Biochemist: The target is a Rhizomicrobium transcriptional regulator with an XRE-family helix-turn-helix domain, or possibly one domain of it: MSPKTANAIDTYVAGRLRSYRRQLGLSQADVAKKIGITFQQIQKYEAGINRVGAGRLFQIASLYAIPVQDFFPNGPVADDAAKRSAQTNEVAAFASSIDGLRLCEAFLGIKEAKQRRVILSLIEEIQQQGQRELVSDTV

The starting nanobody, numbered sequentially rather than by an antibody scheme, is: EVQLVESGGGLVQPGGSLRLSCVGSGRSFRYYPVGWYRQAPGQEPEFLARILVDDDTFYADSVKGRFTISRDLAKSTVYLQMDYLKPEDTAVYYCNALPSSSGSLAWGQGTQVTVSS

The predicted pose of the binder on its target:
């Protein structure tokens, strides 16, 4: 078992961090200031010297408006890539749509768990009504 | 996919002002960082400004103090206000966004800005 396997993924993540930052025209200092760390920490992340923790990666992904999954390889095998691509396309298309973004923003604004559960139940009921209507169309 | 259309370019005298507009497709446009670049013939695009989703702004040193990037979410539009224009500001100006699906910048077609007497 090799402890160096994590370094290959960390190197890939580091490259994506640098690539997205450069595409956005932001300096390492700009990013560091925004997320509250030193530019040396950003520099080490992008060089692959320091591993990026999940919480830190989420902050950076949010800053760049890039899904966290886009910092990782798409998968090593064709079967996994095809499966992920089909499901990812459908979910990603909705999540990036106007309705998807509005839904997420509104839902996150609801702080009480009871209220969130009521909303989810309503969505599920409407979905079930749609399925019943599809079945009844064959009458 | 994000589609971007720039407008507002034209001919202006040195010292003058122009406001460029970048209209993005769909309401999801408000959820992308949007940037402005310019390109003179035979050169690489030069970064000018970026506005983040929280409306924080970043500028290249070459335009800081003269250019201002802003956003109108209701109109799905990002603006570049350019003041105290100089002949060296002559270029095609592009806006861009970084959509999640491609991992690459989506660019508009550009708008020409010419600063001359």
């Amino acid at each position: 078992m090799s402890p160096k396997t994590a370094n290959a993924i960390d190197t890939y993540v580091a490259g994506r961090l640098r690539s997205y930052r450069r595409q956005l025209g932001l300096s390492q200092a700009d990013v560091a200031k925004k997320i509250g760390i030193t530019f040396q920490q950003i520099q080490k992340y992008e060089a692959g010297i320091n591993r990026v923790g999940a919480g830190r990666l989420f902050q950076i992904a949010s800053l760049y408006a890039i899904p966290v999954q886009d910092f990782f390889p798409n998968g090593p095998v064709a079967d996994d890539a095809a499966k992920r691509s089909a499901q990812t396309n459908e979910v990603a298309a909705f999540a990036s749509s106007i309705d998807g973004l509005r839904l997420c923003e509104a839902f996150l604004g609801i702080k009480e768990a009871k209220q969130r559960r009521v909303i989810l139940s309503l969505i599920e009921e409407i979905q079930q009504q749609g399925q019943r209507e599809l079945v009844s169309d064959t009458v | 996919e994000v589609q971007l259309v720039e407008s507002g370019g034209g001919l202006v005298q040195p010292g003058g002002s122009l406001r460029l507009s970048c209209v993005g497709s769909g309401r999801s446009f408000r959820y992308y960082p949007v940037g402005w670049y310019r390109q003179a013939p035979g050169q690489e695009p030069e970064f000018l400004a970026r506005i983040l989703v929280d409306d924080d702004t970043f500028y290249a040193d070459s335009v800081k103090g003269r250019f201002t990037i802003s956003r109108d979410l209701a109109k799905s539009t990002v603006y570049l206000q350019m003041d105290y224009l100089k002949p060296e500001d002559t270029a095609v100006y592009y806006c861009n966004a970084l959509p999640s699906s491609s991992g690459s910048l989506a660019w508009g077609q550009g708008t020409q800005v010419t600063v001359s007497s």

Where does it sit?

Structural biologist: The structures here are all models, so every effect on binding is a prediction, not a measurement. The nanobody covers the target's helix end at Gln23 and Leu24, the nearby Lys34, and the stretch from Tyr64 to Pro67. CDR2 faces the lysine, CDR3 runs past Gln23 toward Pro67, and framework Tyr37 and Phe47 meet target Gln23 and Gly25.

Biochemist: All mutations are in the nanobody, and the parent is the best design so far. What does Gly26→Pro + Leu98→Phe do?

Structural biologist: It ranks far worse. In CDR1, Gly26 only grazes target Ile98, while Leu98 in CDR3 nestles against target Tyr20, Leu24 and Ile66. The mutant has no reliable binding pose. Proline could strain the loop or phenylalanine crowd the patch, but the pair doesn't separate these explanations.

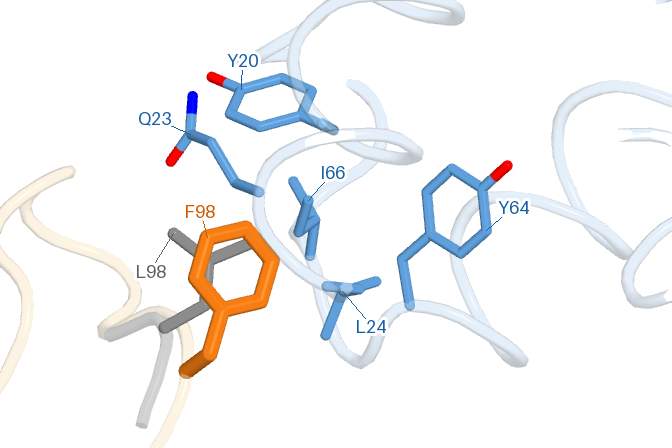
Leu98→Phe beside target Tyr20, Gln23, Leu24, Tyr64 and Ile66, with the old side chain gray, the new one orange and target residues blue. Here and below, any dashes link polar atoms that lie close in one sampled model; the text counts only contacts that most of the models share.

Biochemist: And Tyr31→Asn, in CDR1?

Structural biologist: Predicted binding is stronger, and this becomes the parent. The tyrosine lies against target Leu101 and hydrogen-bonds to Glu105, whereas asparagine merely brushes Ala65. Those tyrosine contacts appear dispensable, though losing them doesn't explain the gain.

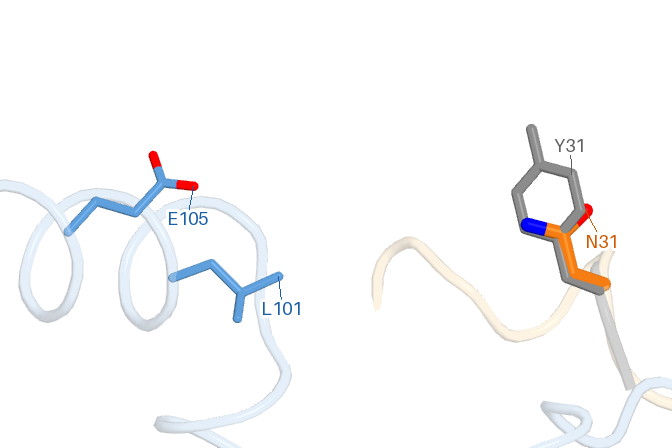
Tyr31→Asn with target Leu101 and Glu105.

Biochemist: What about Asp54→Trp + Ser100→Arg?

Structural biologist: That is a large predicted loss. Asp54 in CDR2 forms a salt bridge with target Lys34, and Ser100 in CDR3 rests on target Pro67. The mutant cannot be placed with confidence. Tryptophan has no charge to pair with lysine, but either mutation could be responsible.

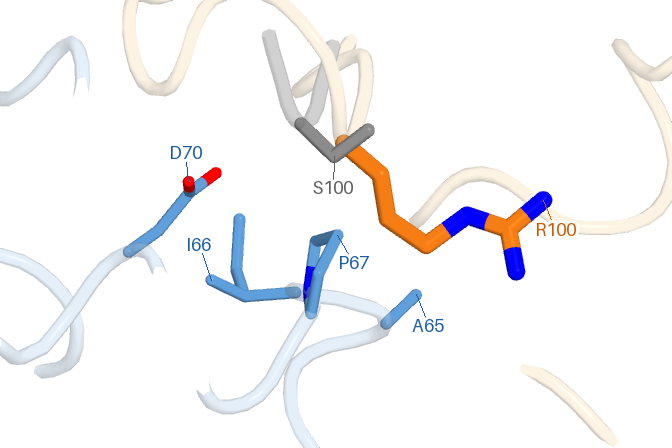
Ser100→Arg, overlaid on the parent's pose, near target Ala65, Ile66, Pro67 and Asp70.

Biochemist: How does Leu52→Ile in CDR2 fare?

Structural biologist: It is far inferior by the score. Leu52 has only glancing contact with target Leu26, Lys34 and Leu63, yet isoleucine leaves no dependable pose. Such light contacts don't explain that. Branching closer to the backbone may disturb the shape of CDR2.

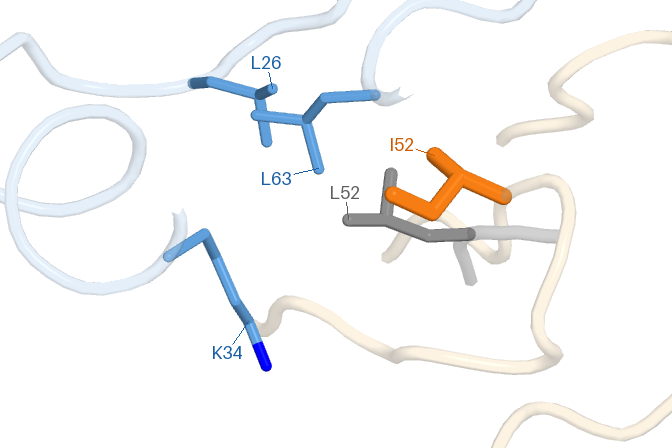
Leu52→Ile among target Leu26, Lys34 and Leu63.

Biochemist: And Ser101→Gly, in CDR3?

Structural biologist: It is predicted to be advantageous and joins Asn31 in the parent. Serine hardly reaches target Asp70, but glycine hydrogen-bonds to it through the backbone. The nanobody's Gly103 also gains a backbone bond to target Arg16. Glycine's flexibility probably lets the loop settle against these charged residues.

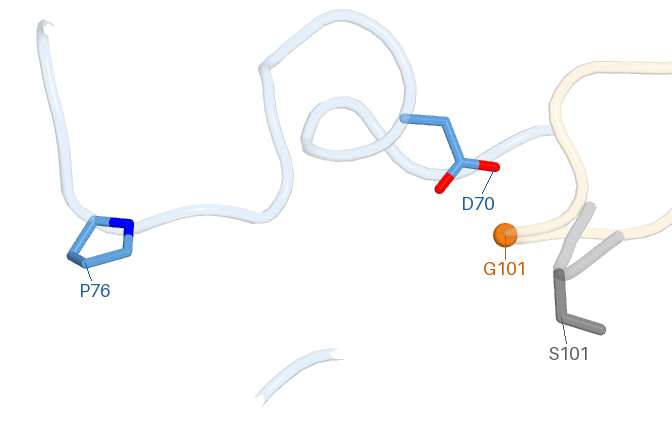
Ser101→Gly near target Asp70 and Pro76.

Biochemist: What happens with Asp54→Glu?

Structural biologist: Predicted binding is much weaker. The salt bridge to target Lys34 disappears, and glutamate finds no lasting partner. The nanobody's Leu52 now leans on target Leu63, but Pro33 loses target Tyr64 and Gly103 loses Arg16. Since the charge is unchanged, aspartate's shorter reach seems to matter.

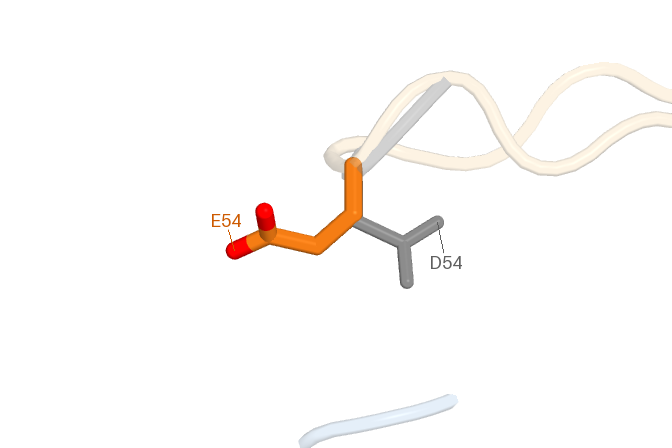
Asp54→Glu, with the parent overlaid on the mutant's pose and no target residue near enough to draw.

Biochemist: How about Pro99→Ala + Ser104→Thr, both in CDR3?

Structural biologist: The pair is predicted to be very damaging. Position 99 has no persistent target contact before or after, and either residue at 104 only skims target Gln23. The losses fall on their neighbors: Ser100 leaves target Pro67, while Gly103 and Leu105 lose backbone bonds to target Arg16 and Gln23, respectively. One or both mutations probably reshape the loop.

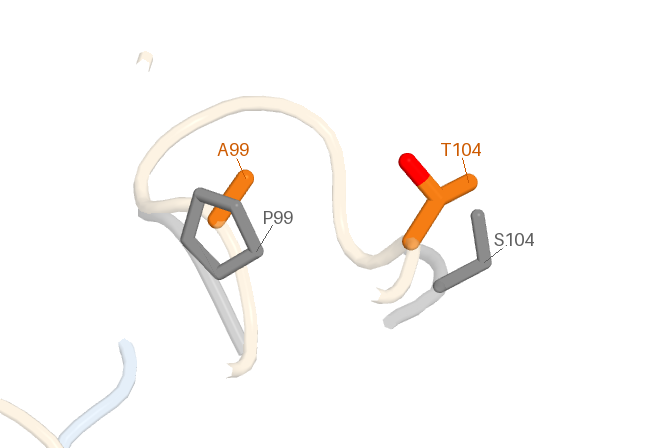
Pro99→Ala + Ser104→Thr, with the parent overlaid on the mutant's pose and no target residue within drawing range.

Biochemist: And Pro33→Tyr + Ser100→Asn?

Structural biologist: This mutant ranks far below the parent. Pro33 in CDR1 fits against target Leu24, Tyr64 and Ala65, and Ser100 against Pro67. With both replaced, the models give no trustworthy pose. Tyrosine may be too bulky for the proline's place, but its effect isn't isolated.

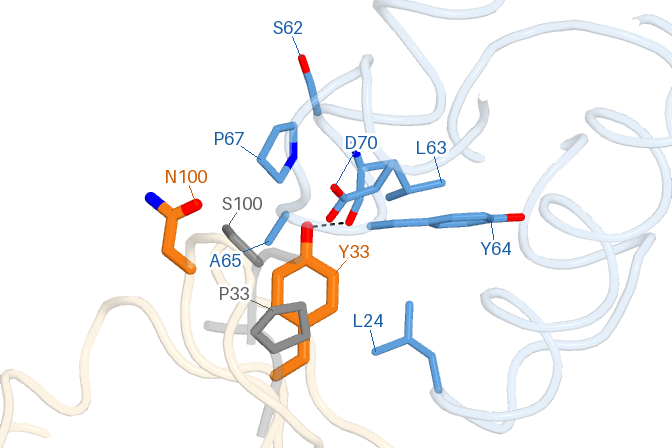
Pro33→Tyr + Ser100→Asn beside target residues including Leu24, Tyr64, Ala65 and Pro67.

Biochemist: What does Leu98→Phe do alone?

Structural biologist: It brings a large predicted loss. Leucine's fit against target Tyr20, Leu24 and Ile66 again gives way to an uncertain pose. Both side chains are hydrophobic, so the rigid ring is probably the wrong size or shape. It could account for the earlier loss with Gly26→Pro, whose own effect stays unknown.

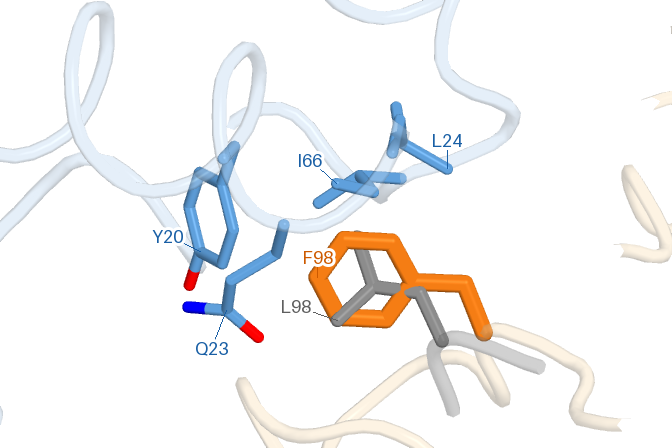
Leu98→Phe with target Tyr20, Gln23, Leu24 and Ile66.

Biochemist: What about Arg50→Lys + Ser100→Glu?

Structural biologist: It ranks much worse. Arg50 in CDR2 hydrogen-bonds to the backbone of target Gln23 and Leu24 and lies along Leu24. The mutant has no convincing pose. Lysine keeps the charge but lacks the broad guanidinium group that suits exposed carbonyls at a helix end. Glutamate at 100 might also be repelled by target Asp70, so the cause is unresolved.

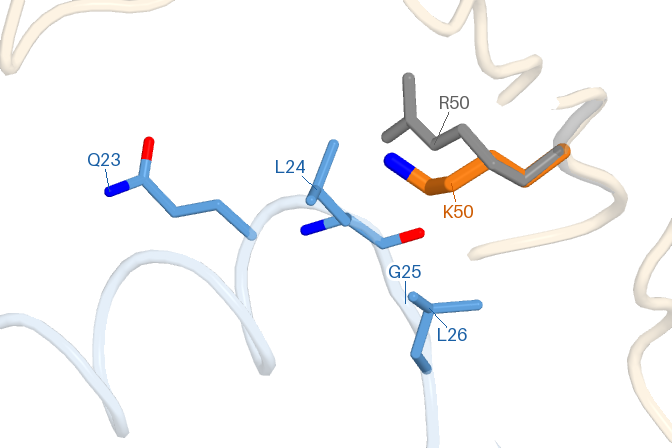
Arg50→Lys, overlaid on the parent's pose, beside target Gln23, Leu24, Gly25 and Leu26.

Biochemist: And Arg50→Phe?

Structural biologist: Predicted binding is far weaker, again without a reliable pose. Phenylalanine could offer target Leu24 a hydrophobic surface, but its ring cannot replace the hydrogen bonds to the backbone. Together with the lysine mutant, this suggests the site wants arginine's particular bonding geometry.

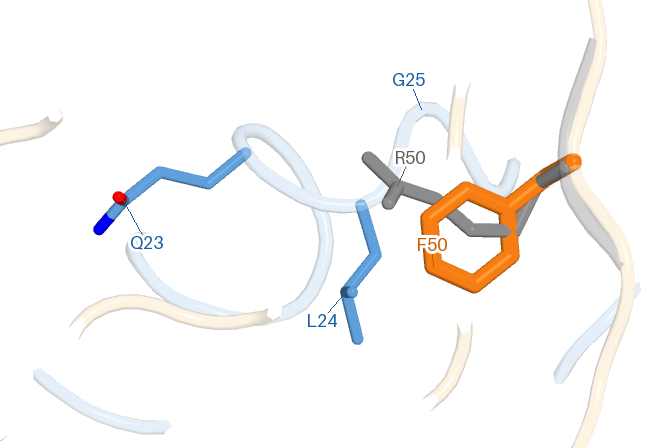
Arg50→Phe, overlaid on the parent's pose, near target Gln23, Leu24 and Gly25.

Biochemist: How does Val53→Leu + Ser100→Arg compare?

Structural biologist: It is superior by the score, and both mutations pass into the parent. In CDR2, leucine packs against target Ala65, which the shorter valine scarcely reaches. Arg100 keeps serine's contact with target Pro67, while the nanobody's Pro33 loses target Leu24 and Tyr64. The added packing may help, but neither mutation can take sole credit. Arginine can be accommodated here, which points toward Trp54 as the problem in the earlier pair.

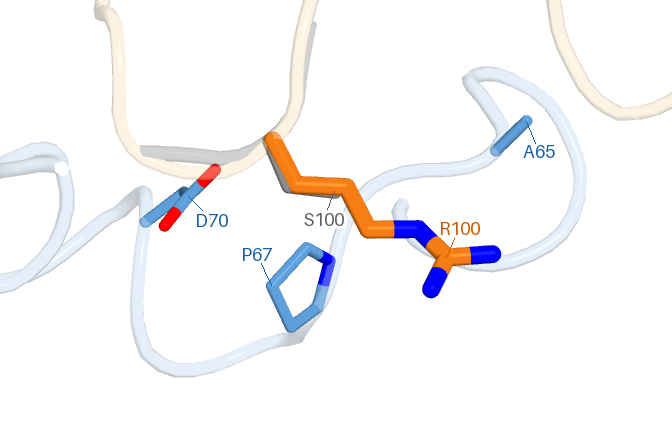
Ser100→Arg near target Ala65, Pro67 and Asp70, with the parent overlaid on the mutant's pose.

Biochemist: What about Phe29→Leu + Gly103→Ser?

Structural biologist: They are predicted to be tolerated, with no real gain, so the parent stays. Neither residue at 29, in CDR1, holds a contact with the target. Ser103 keeps glycine's bonds to target Arg16 and Gln23, plausibly because they use the backbone. The pose shifts, with Ser102 gaining a backbone bond to target Tyr20 and Leu98 losing target Leu24.

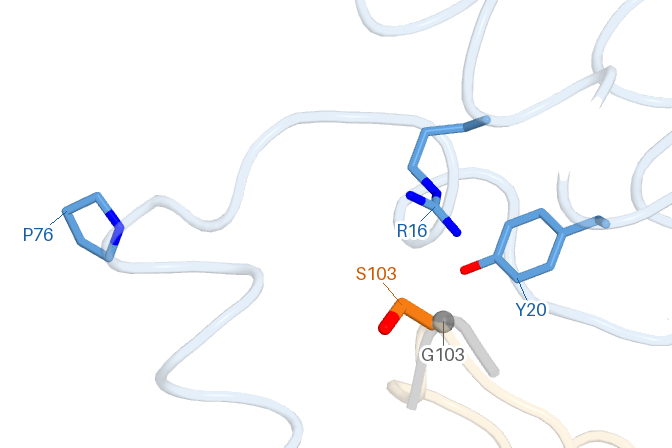
Gly103→Ser with target Arg16, Tyr20 and Pro76.

Biochemist: And Asp56→Tyr, in CDR2?

Structural biologist: That is far inferior by the score. Tyrosine lies against target Lys34 but gives up aspartate's salt bridge. The nanobody's Phe58 also loses that lysine, and Arg50 loses its bond to the backbone of target Gln23. Packing seems a poor substitute for charge pairing here.

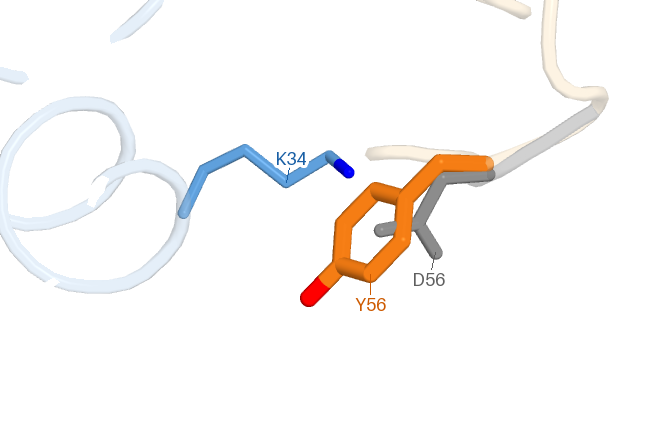
Asp56→Tyr beside target Lys34, with the parent overlaid on the mutant's pose.

Biochemist: What does Ser102→Arg in CDR3 do?

Structural biologist: It ranks about level with the parent and isn't kept. Serine just brushes target Pro76, and arginine makes no lasting contact, so the side chain probably faces solvent.

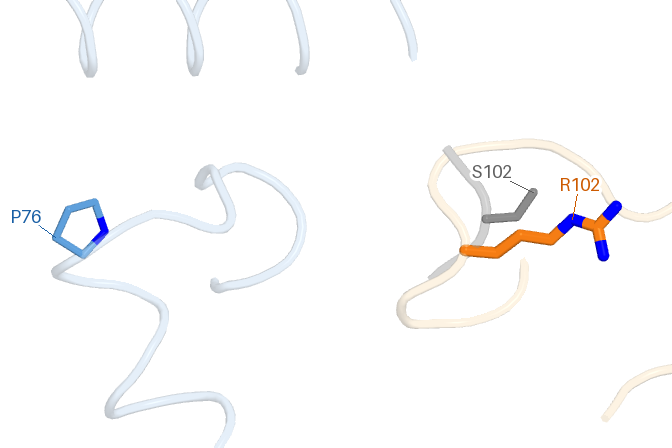
Ser102→Arg near target Pro76.

Biochemist: And Asn31→Gln?

Structural biologist: Predicted binding is essentially unchanged, and Asn31 stays. Either amide only grazes target Ala65, so the extra length seems to add nothing.

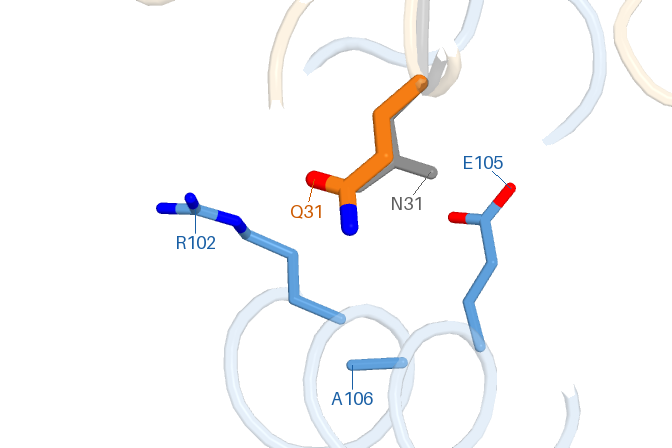
Asn31→Gln with target Arg102, Glu105 and Ala106, the parent overlaid on the mutant's pose.

Biochemist: How about Ser102→Thr?

Structural biologist: It is neutral by the score, leaving the parent in place. Like arginine, threonine lacks serine's faint touch on target Pro76, which again suggests this side chain contributes little.

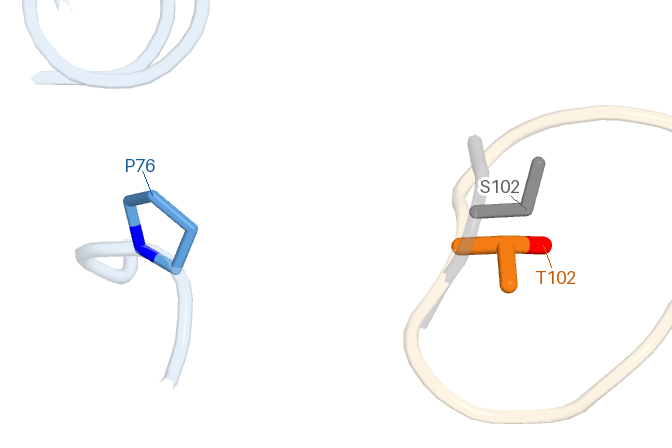
Ser102→Thr near target Pro76.

Biochemist: Which design comes out best overall?

Structural biologist: The one carrying Tyr31→Asn + Val53→Leu + Ser100→Arg + Ser101→Gly. It ranks far better than the start, with a confidently predicted interface, and its sequence is: EVQLVESGGGLVQPGGSLRLSCVGSGRSFRNYPVGWYRQAPGQEPEFLARILLDDDTFYADSVKGRFTISRDLAKSTVYLQMDYLKPEDTAVYYCNALPRGSGSLAWGQGTQVTVSS

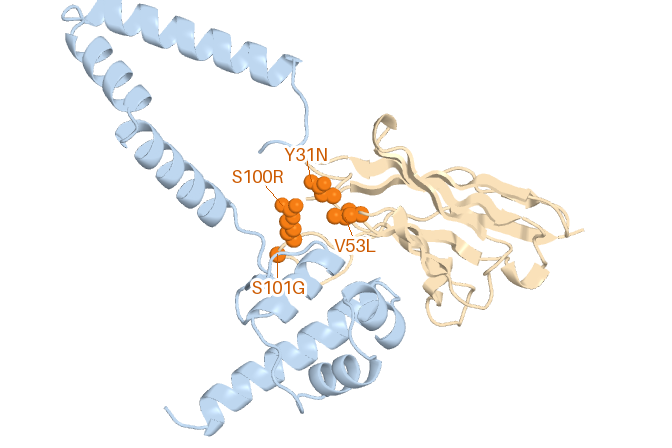
The whole final complex, with the target pale blue, the nanobody pale orange and side chains that differ from the start as orange spheres.

Biochemist: So what does this target want from a binder?

Structural biologist: The predictions favor hydrogen bonds to the backbone at the target's helix end, with Arg50 reaching Gln23 and Leu24, and Tyr37 reaching Gln23. Target Lys34 is best met by short acidic side chains, Asp54 and Asp56. Leu98 suits the hydrophobic patch of target Tyr20, Leu24 and Ile66, and Pro33 and Leu53 cover Ala65. Phe47 on target Gly25 and Phe58 on Leu26, Asp30 and Lys34 add aromatic packing, though neither is tested by mutation.

In CDR3, the models favor Arg100 resting on target Pro67, as kept together with Leu53, and a loop that offers its backbone: Gly101 to target Asp70, Gly103 to Arg16 and Gln23, and Leu105 to Gln23. Position 31 does better with a modest amide than with tyrosine, and 102 has room for variation.

The predictions argue against aromatic rings at 50, 56 or 98, and against changing Pro99 and Ser104 together. They also warn against trusting a swap because it looks conservative: Leu52→Ile and Asp54→Glu each bring a large predicted loss.